A tryptophan sits among the threonine-rich β-strands of this site on the tail protein of an uncultured Mediterranean phage. The design set against it was an 89-residue minibinder. All structures and binding effects described here were computed, not measured.

Target, possibly one domain of the protein: MAGTVTITYSTPGAHIKWAKWAWTSDASGDVSGTDTKSLDGKALSWVTNPDGTDVPTTLYDIVVNDADGADVAAAGLANRSATAGEKVNADPPQAFNGALSLVVAAAGNAKKGTLTMYYEGRAQP

Starting binder: DLPYEDLYTTEFQGDGLKLPMVVRRFSNGELRAYWEDKPEYDENLSKEEVLEIFREKMEEVLKEFYSEEEAKEILDVMMKELKEFLEEN

In silico complex, binder last:
């Protein structure tokens, strides 16, 4: 377990499904955390936002692993801007299953940011 | 038995804590916090340290989603639930 992470989800009946990780890196610039909630679905897009006060090192990296240990974003969340929010579209949608694990690297000591995954999932008609 | 809406589902982990909590608003307007899974904390942390770490992190996160007034209301029920858990364990 590196750093801290708070994981927030859209409500079960929400029209737009999302999961949001608010992370704080440790002294080595690392974050790691595995969600307790198990999700199944397809990622549609990702949004990364560096914190405006505890600004991460430029080109910090984000990986989201699913239960199979594969990066759901397929390296699309590497090399993040430290100064701007960025949207990364999944095209085609990126399938995932199980409990997701956030990994942030090279962020700098005690830096902050968020990652939001917009996804299509269960609760289908 | 009362209809409800999950207002906020969150898990905080790190700093020796894993605290998966759901806050629900019932149709009568009442808010309650529930554990979604077993909470865990480092035995070496004092009760006061657990409460302080959680409060500080949740204050920071809740303002992303709610007005100051709503965030305080939600945090109050979350803190009450955590205190009750710590008193039992």
């Amino acid at each position: 377990m590196a750093g801290t992470v708070t994981i927030t989800y859209s409500t079960p009946g929400a029209h737009i499904k999302w999961a949001k990780w608010a992370w704080t890196s440790d002294a080595s610039g690392d974050v790691s955390g595995t969600d307790t909630k198990s999700l199944d679905g397809k990622a549609l897009s990702w949004v990364t936002n560096p914190d405006g006060t505890d600004v991460p090192t430029t080109l910090y990296d984000i990986v989201v692993n699913d239960a199979d240990g594969a990066d759901v974003a397929a390296a699309g969340l590497a090399n993040r801007s430290a100064t701007a929010g960025e949207k990364v579209n999944a095209d085609p949608p990126q399938a995932f299953n199980g409990a997701l694990s956030l990994v942030v690297a090279a962020a700098g000591n005690a830096k902050k940011g968020t990652l939001t995954m917009y996804y299509e999932g269960r609760a289908q008609p | 038995d009362l209809p409800y809406e999950d207002l906020y589902t969150t898990e905080f982990q790190g700093d020796g804590l894993k605290l998966p909590m759901v806050v629900r608003r019932f149709s009568n307007g009442e808010l309650r916090a529930y554990w979604e899974d077993k909470p865990e904390y480092d035995e070496n942390l004092s009760k006061e340290e657990v409460l302080e770490i959680f409060r500080e992190k949740m204050e920071e996160v809740l303002k992303e989603f709610y007005s100051e007034e709503e965030a305080k209301e939600i945090l109050d029920v979350m803190m009450k639930e955590l205190k009750e858990f710590l008193e039992e364990n």

The binder's first strand paired with the target's backbone at V5, I7 and Y9, while its first helix lay over target T6, T8 and that tryptophan, W18. Each mutant was built from and compared with the reference, the best design up to that point. Mutations always refer to the binder.

## Mutant 1: E11I/F12Y/E36K

With E11I/F12Y/E36K in place, the binder was predicted to bind worse. In the reference, E11 hydrogen-bonded to target T36, F12 rested on target T4, and loop residue E36 formed a salt bridge with target K37. The mutant could not be placed reliably. Lysine may have turned that attraction into repulsion, but the mutations were not separated.

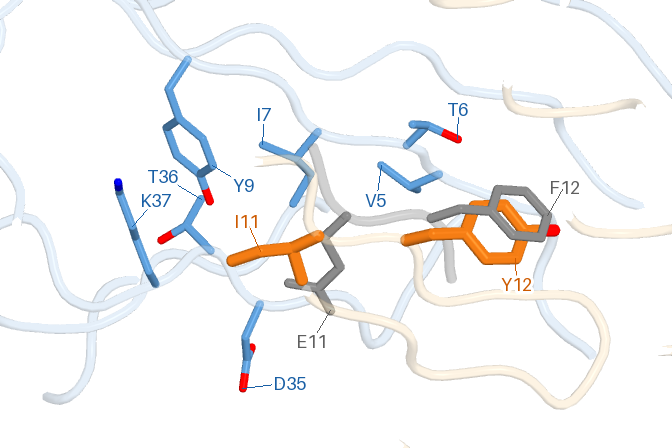
E11I and F12Y near target T6, I7 and T36, with old side chains gray, new ones orange and target residues blue. Dashes in these pictures mark polar contacts in a single prediction; some don't hold up in repeat predictions, and the text doesn't count them.

## Mutant 2: T9M/E11Y/G14F

T9M/E11Y/G14F was harmful to predicted binding. Binder T9 and E11 had paired with target Y9 and I7, and loop residue G14 had grazed the target's N-terminus. Every replacement was larger and may have crowded the paired strands, though no dependable complex emerged to show it.

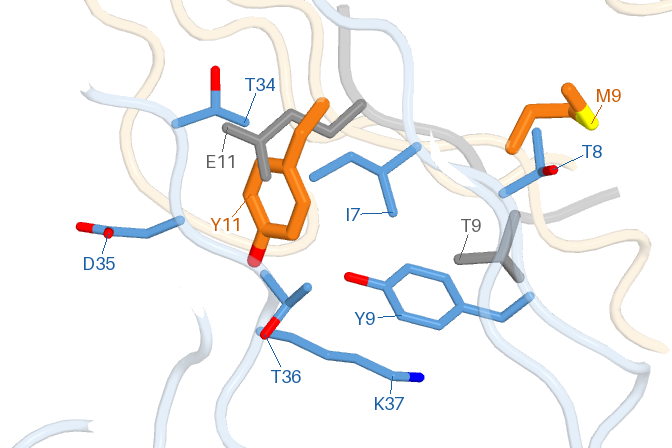
E11Y and T9M beside target I7, Y9 and T36.

## Mutant 3: D6I/Y8D/E60D

Predicted affinity fell below the reference with D6I/Y8D/E60D. Binder D6 had only brushed the target, but Y8 packed against and hydrogen-bonded to target T8, and helix residue E60 paired with target K112. The new arrangement was uncertain. Losing the ring or shortening the acid's reach could each have been costly.

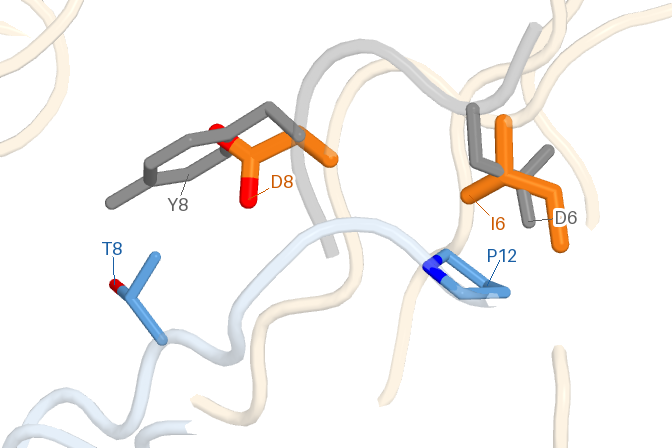
D6I and Y8D with target T8 and P12.

## Mutant 4: M58I

Carrying M58I, the binder was expected to bind less well. M58 reached from the helix to target T6, and the mutant had no trustworthy placement. Isoleucine is also hydrophobic, but shorter and branched near the backbone, so it may have filled that space poorly.

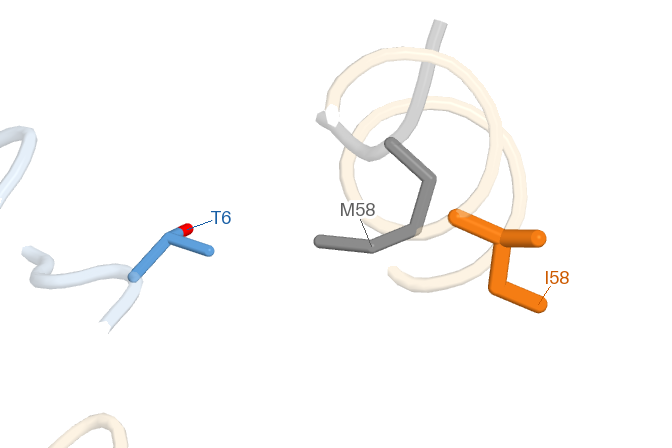
M58I by target T6, overlaid on the earlier pose.

## Mutant 5: Y8W

Y8W was beneficial for modelled binding and became the reference. Binder Y8 had packed on target T8 and hydrogen-bonded to it. Tryptophan gave up that bond, kept the packing and also reached target W18, suggesting that a broader ring was worth more than the hydroxyl.

Neighbouring contacts adjusted too. Binder E11 gained packing with target I7 and D35, and binder F12 moved from target T4 to T6. Binder T9 lost its packing on target Y9, and binder T10 its bond to the target I7 backbone.

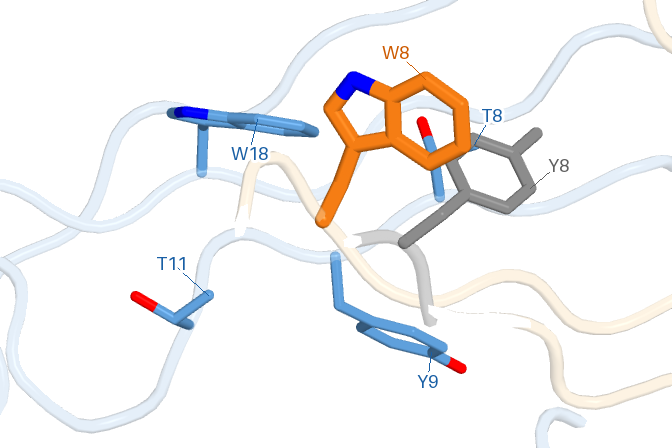
Y8W among target T8, Y9, T11 and W18.

## Mutant 6: W8Y/E11V/F12Y

Computed affinity diminished with W8Y/E11V/F12Y. The mutations removed the tryptophan that reached target W18, took away E11's side-chain hydrogen bonding around target Y9 and T36, and added a hydroxyl to the ring on target T6. The pose was unresolved. Undoing the previous gain probably contributed, though the other mutations may have too.

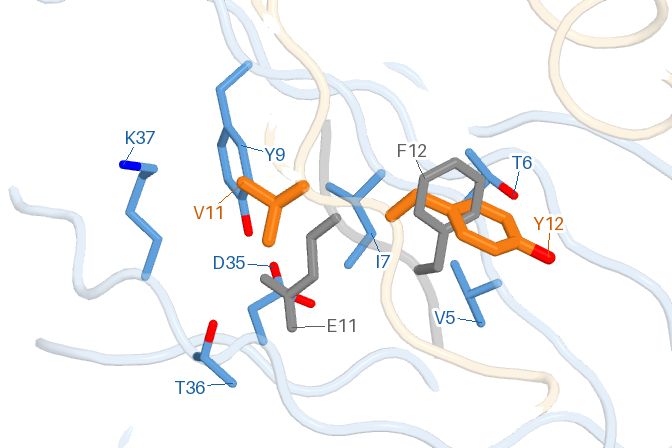
E11V and F12Y near target T6, I7 and T36, overlaid on the earlier pose.

## Mutant 7: E11K

With E11K, the binder was predicted to bind far worse. The glutamate had hydrogen-bonded to target Y9 and T36, and no reliable complex formed with lysine. Lysine cannot accept hydrogen bonds as a carboxylate does, and its positive charge may have been unwelcome near target K37.

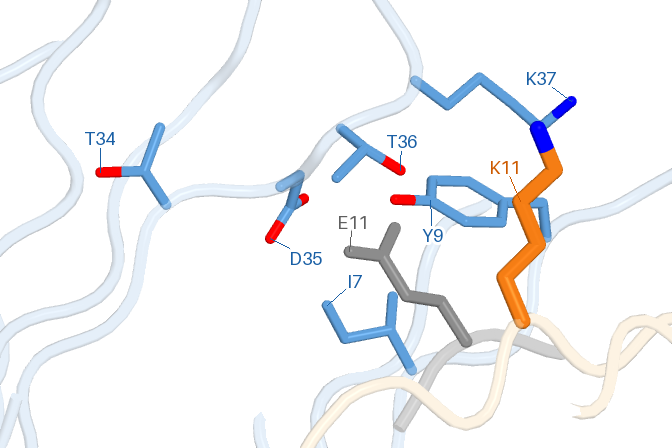
E11K near target Y9, T36 and K37, overlaid on the earlier pose.

## Mutant 8: K57R

For predicted binding, K57R was detrimental. In this reference, helix residue K57 hydrogen-bonded to target T4. Arginine keeps the charge but ends in a wider, flat group that may have fitted less well. With the mutant's position uncertain, the contacts did not settle the cause.

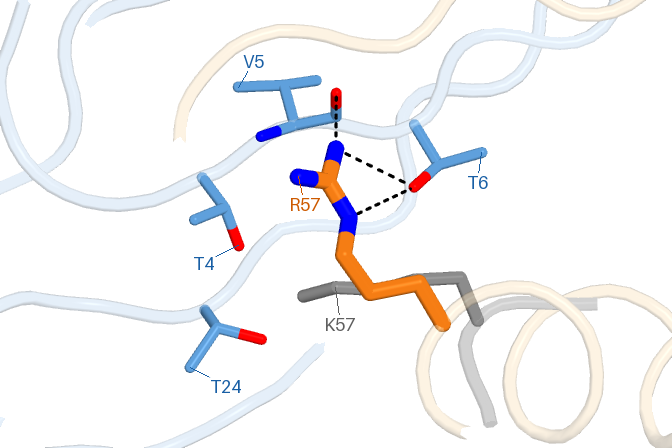
K57R with target T4, T6 and T24.

## Mutant 9: W8L/G14N/E56S

Predicted affinity dropped sharply with W8L/G14N/E56S. Binder W8 had covered target T8 and W18, G14 lay lightly against the target's N-terminus, and helix residue E56 made a salt bridge with target K112. No convincing pose remained. A smaller packing surface, a less flexible loop and a missing charge were all possible causes.

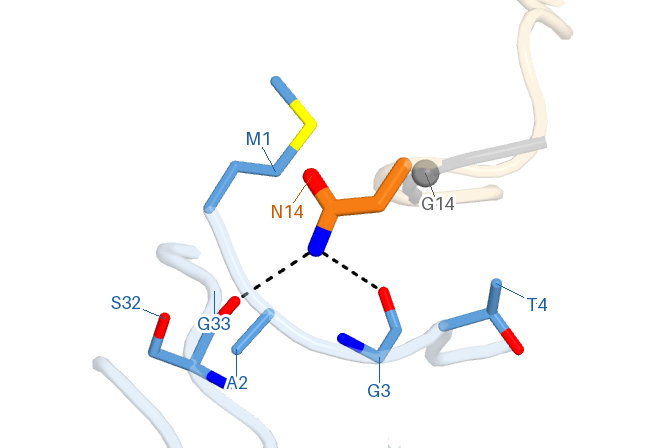
G14N beside target M1, G3 and T4.

## Mutant 10: F12K

The binder bearing F12K was expected to bind much more weakly. F12 had packed on target T6, and the lysine mutant could not be positioned with confidence. A charge in the middle of the paired strand probably paid a penalty for shedding water.

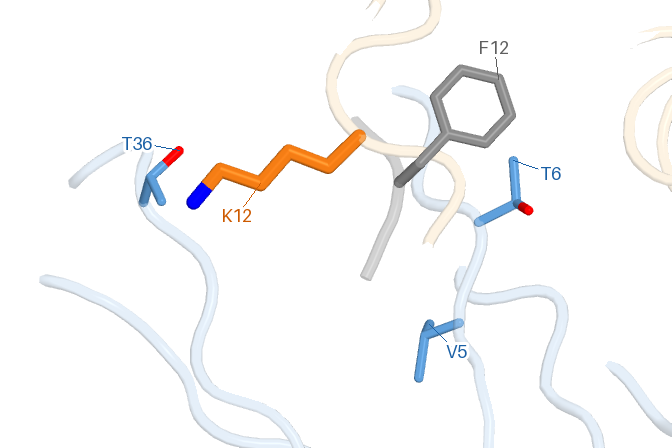
F12K near target V5, T6 and T36, overlaid on the earlier pose.

## Mutant 11: F12Q

F12Q was very harmful to modelled binding. It too replaced the ring on target T6 and left the complex ill-defined. Since glutamine is neutral, charge alone could not explain both results, and position 12 seemed to prefer a nonpolar side chain.

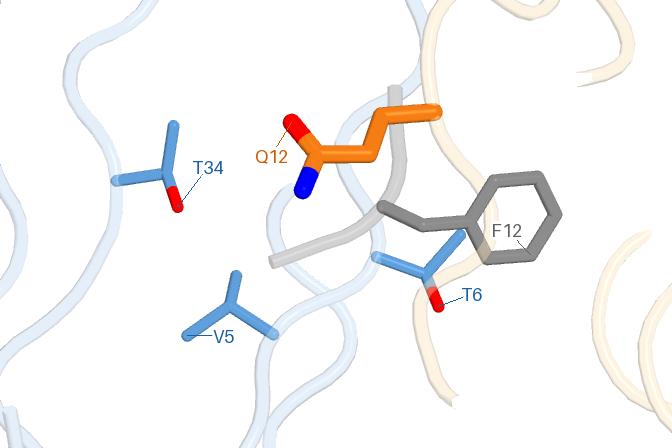
F12Q with target V5, T6 and T34.

## Mutant 12: E36R/K63I/E64D

Computed affinity fell far below the reference with E36R/K63I/E64D. Binder E36 had no persistent target contact at this stage. On the helix, K63 paired with target D51, and E64 lay against target K20 and T114. The mutations removed that pair, shortened an acid and reversed a charge, but without a credible pose none could be singled out.

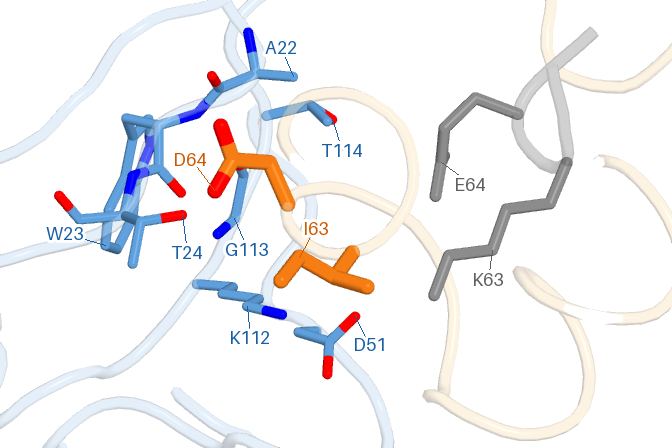
E64D and K63I near target D51, K112 and T114, overlaid on the earlier pose.

## Mutant 13: D6W/W8A/K63R

With D6W/W8A/K63R, the binder was predicted to bind far less well. Binder D6 had only skimmed target T11, and arginine preserved the charge that K63 offered target D51. Alanine, however, removed the ring lying on target T8 and W18. That was a plausible cause, though it was not isolated and the new geometry was unreliable.

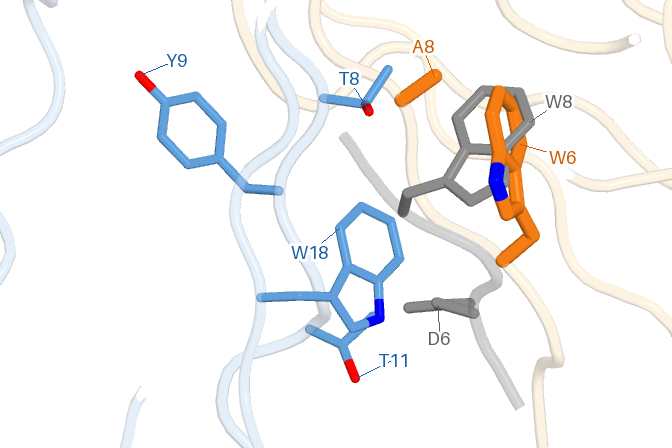
W8A and D6W near target T8, T11 and W18, overlaid on the earlier pose.

## Mutant 14: L7I/F12V/K63V

L7I/F12V/K63V was strongly beneficial for predicted binding and became the reference. Yet each mutated position touched the target less. Binder L7 had grazed target T11 and W18, whereas the isoleucine replacing it made no lasting contact. V12 only brushed target V5 and T6, and V63 gave up the salt bridge with target D51.

Elsewhere, binder D6 gained packing on target P12, T9 regained it on target Y9, and T10 recovered its bond to the target I7 backbone. Binder W8 left target W18, and E11 lost contacts with target D35 and T36. Isoleucine and valine favor β-strands, so the strand may have seated better, but the contacts did not clearly explain so large a gain or assign it to one mutation.

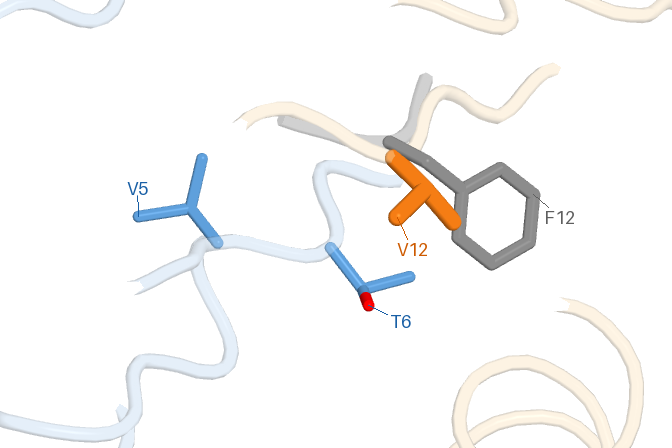
F12V beside target V5 and T6.

## Mutant 15: T9I/E11I/Q13S

Predicted affinity improved with T9I/E11I/Q13S, making it the reference, and the pose shifted. Binder T9, E11 and Q13 had paired with the backbone of target Y9, I7 and V5. Now I9, I11 and S13 packed on target T8, T6 and T4, while binder T10 and V12 took over pairing with target I7 and V5. Binder W8 moved from target T8 to Y9, P12 and K37, and D6 left target P12.

In effect, the strand had slipped by one residue. The isoleucines probably suited the methyl groups of the target's threonines, although no single mutation could be credited. E11I had also been in mutant 1, a reminder that a mutation's value can depend on its surroundings.

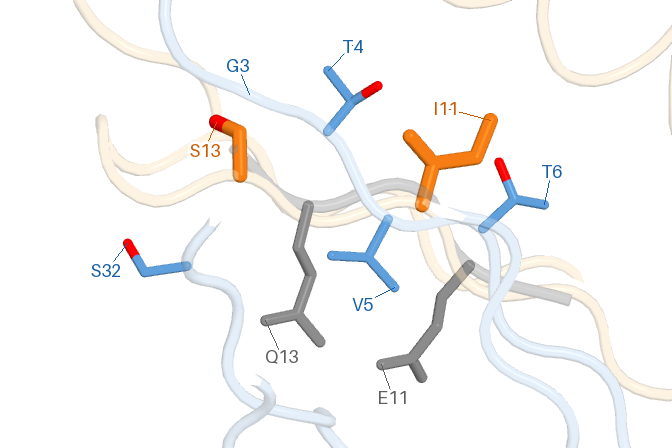
Q13S and E11I near target T4, V5 and T6, with the old binder overlaid on the new pose.

## Mutant 16: I9T/K18P/L45M

Once I9T/K18P/L45M was introduced, the binder was expected to bind far worse. Binder I9 had packed on target T8 and K18 on target T36, while L45 had no regular target contact. The mutant did not settle into a clear pose. Threonine offered less nonpolar surface, and proline may have disrupted the binder's second strand.

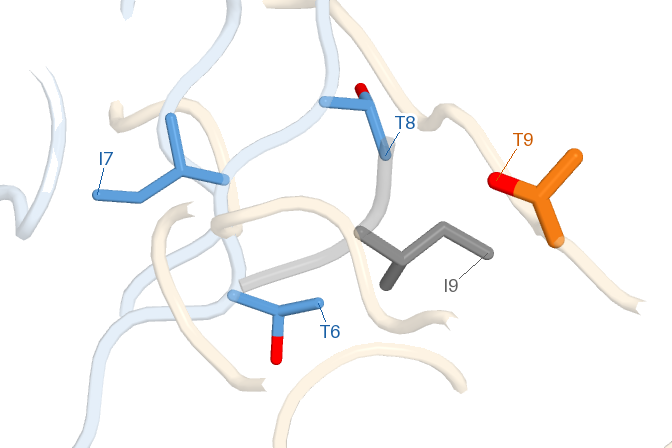
I9T near target T6, I7 and T8, overlaid on the earlier pose.

## Mutant 17: V12N/K18H/E56W

For computed binding, V12N/K18H/E56W was highly damaging. Binder V12 now paired with target V5 and packed on V5, G33 and T34. Binder K18 rested on target T36, and E56 just reached target K112. Although the new pose was uncertain and asparagine was not tested alone, the loss agreed with the earlier polar replacements at position 12.

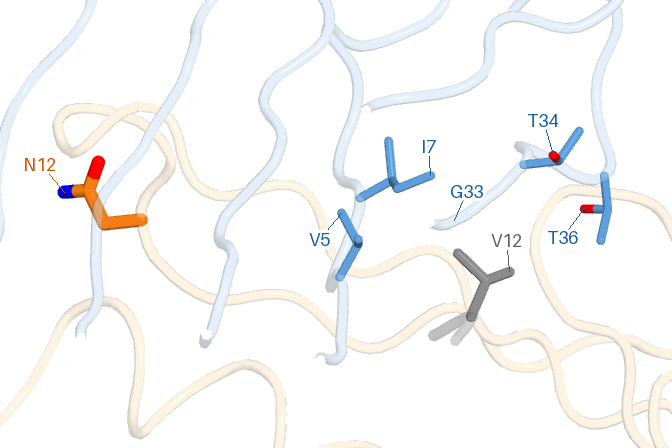
V12N among target V5, G33 and T34, overlaid on the earlier pose.

## Mutant 18: I9Y

Modelled affinity declined steeply with I9Y. Isoleucine had fitted against target T8, and tyrosine gave no dependable complex. The ring was probably too large for a position that seemed to suit a compact, branched hydrophobe.

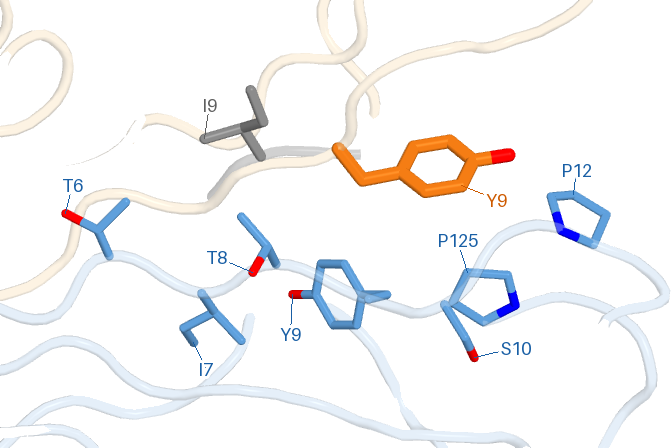
I9Y near target T8, Y9 and P12, overlaid on the earlier pose.

## Mutant 19: T10F/I11F/S13L

With T10F/I11F/S13L, the binder was predicted to bind much worse. Binder T10 had paired with target I7, hydrogen-bonded to Y9 and packed on T36, while binder I11 and S13 lay on target T6 and T4. No firm placement was found. The larger side chains may have pushed the strands apart, and phenylalanine could not replace threonine's hydroxyl.

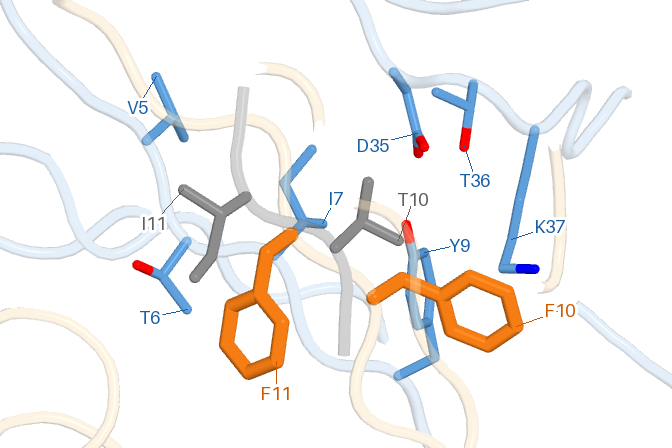
T10F and I11F near target T6, I7 and T36, overlaid on the earlier pose.

## What the target wants

The best design was mutant 15, which carried L7I/Y8W/T9I/E11I/F12V/Q13S/K63V. Its modelled interface was confident, and its predicted binding was far better than the start's.

Final binder: DLPYEDIWITIVSGDGLKLPMVVRRFSNGELRAYWEDKPEYDENLSKEEVLEIFREKMEEVLVEFYSEEEAKEILDVMMKELKEFLEEN

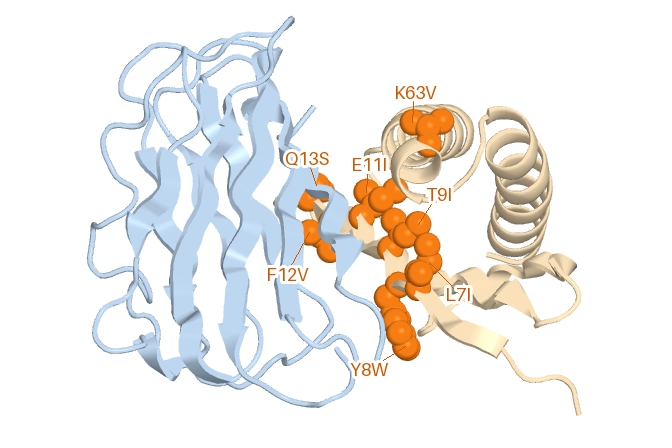
The final complex, with the target pale blue, the binder pale orange and side chains that differ from the start as orange spheres.

The predictions favored a binder strand paired closely with the target's, through the backbone of binder T10, V12 and G14 against target I7, V5 and S32. Along it they favored branched hydrophobes at 9 and 11 over target T8 and T6, valine at 12, and small polar residues at 10 and 13. The place for a large ring was position 8, where tryptophan finally met target Y9, P12, K37 and P125.

Around the strand, the favored design kept binder V61 and F65 on target T6 and T8, and the acids E36, E60 and E64 opposite target K37, K112 and K20, though none was tested alone. The predictions argued against bulky rings at 9 to 11, polar or charged residues at 12, a smaller residue at 8, and even the conservative helix mutations K57R and M58I. Many of these warnings came from combined mutations or from the earlier pose, so they are worth retesting whenever the strand moves.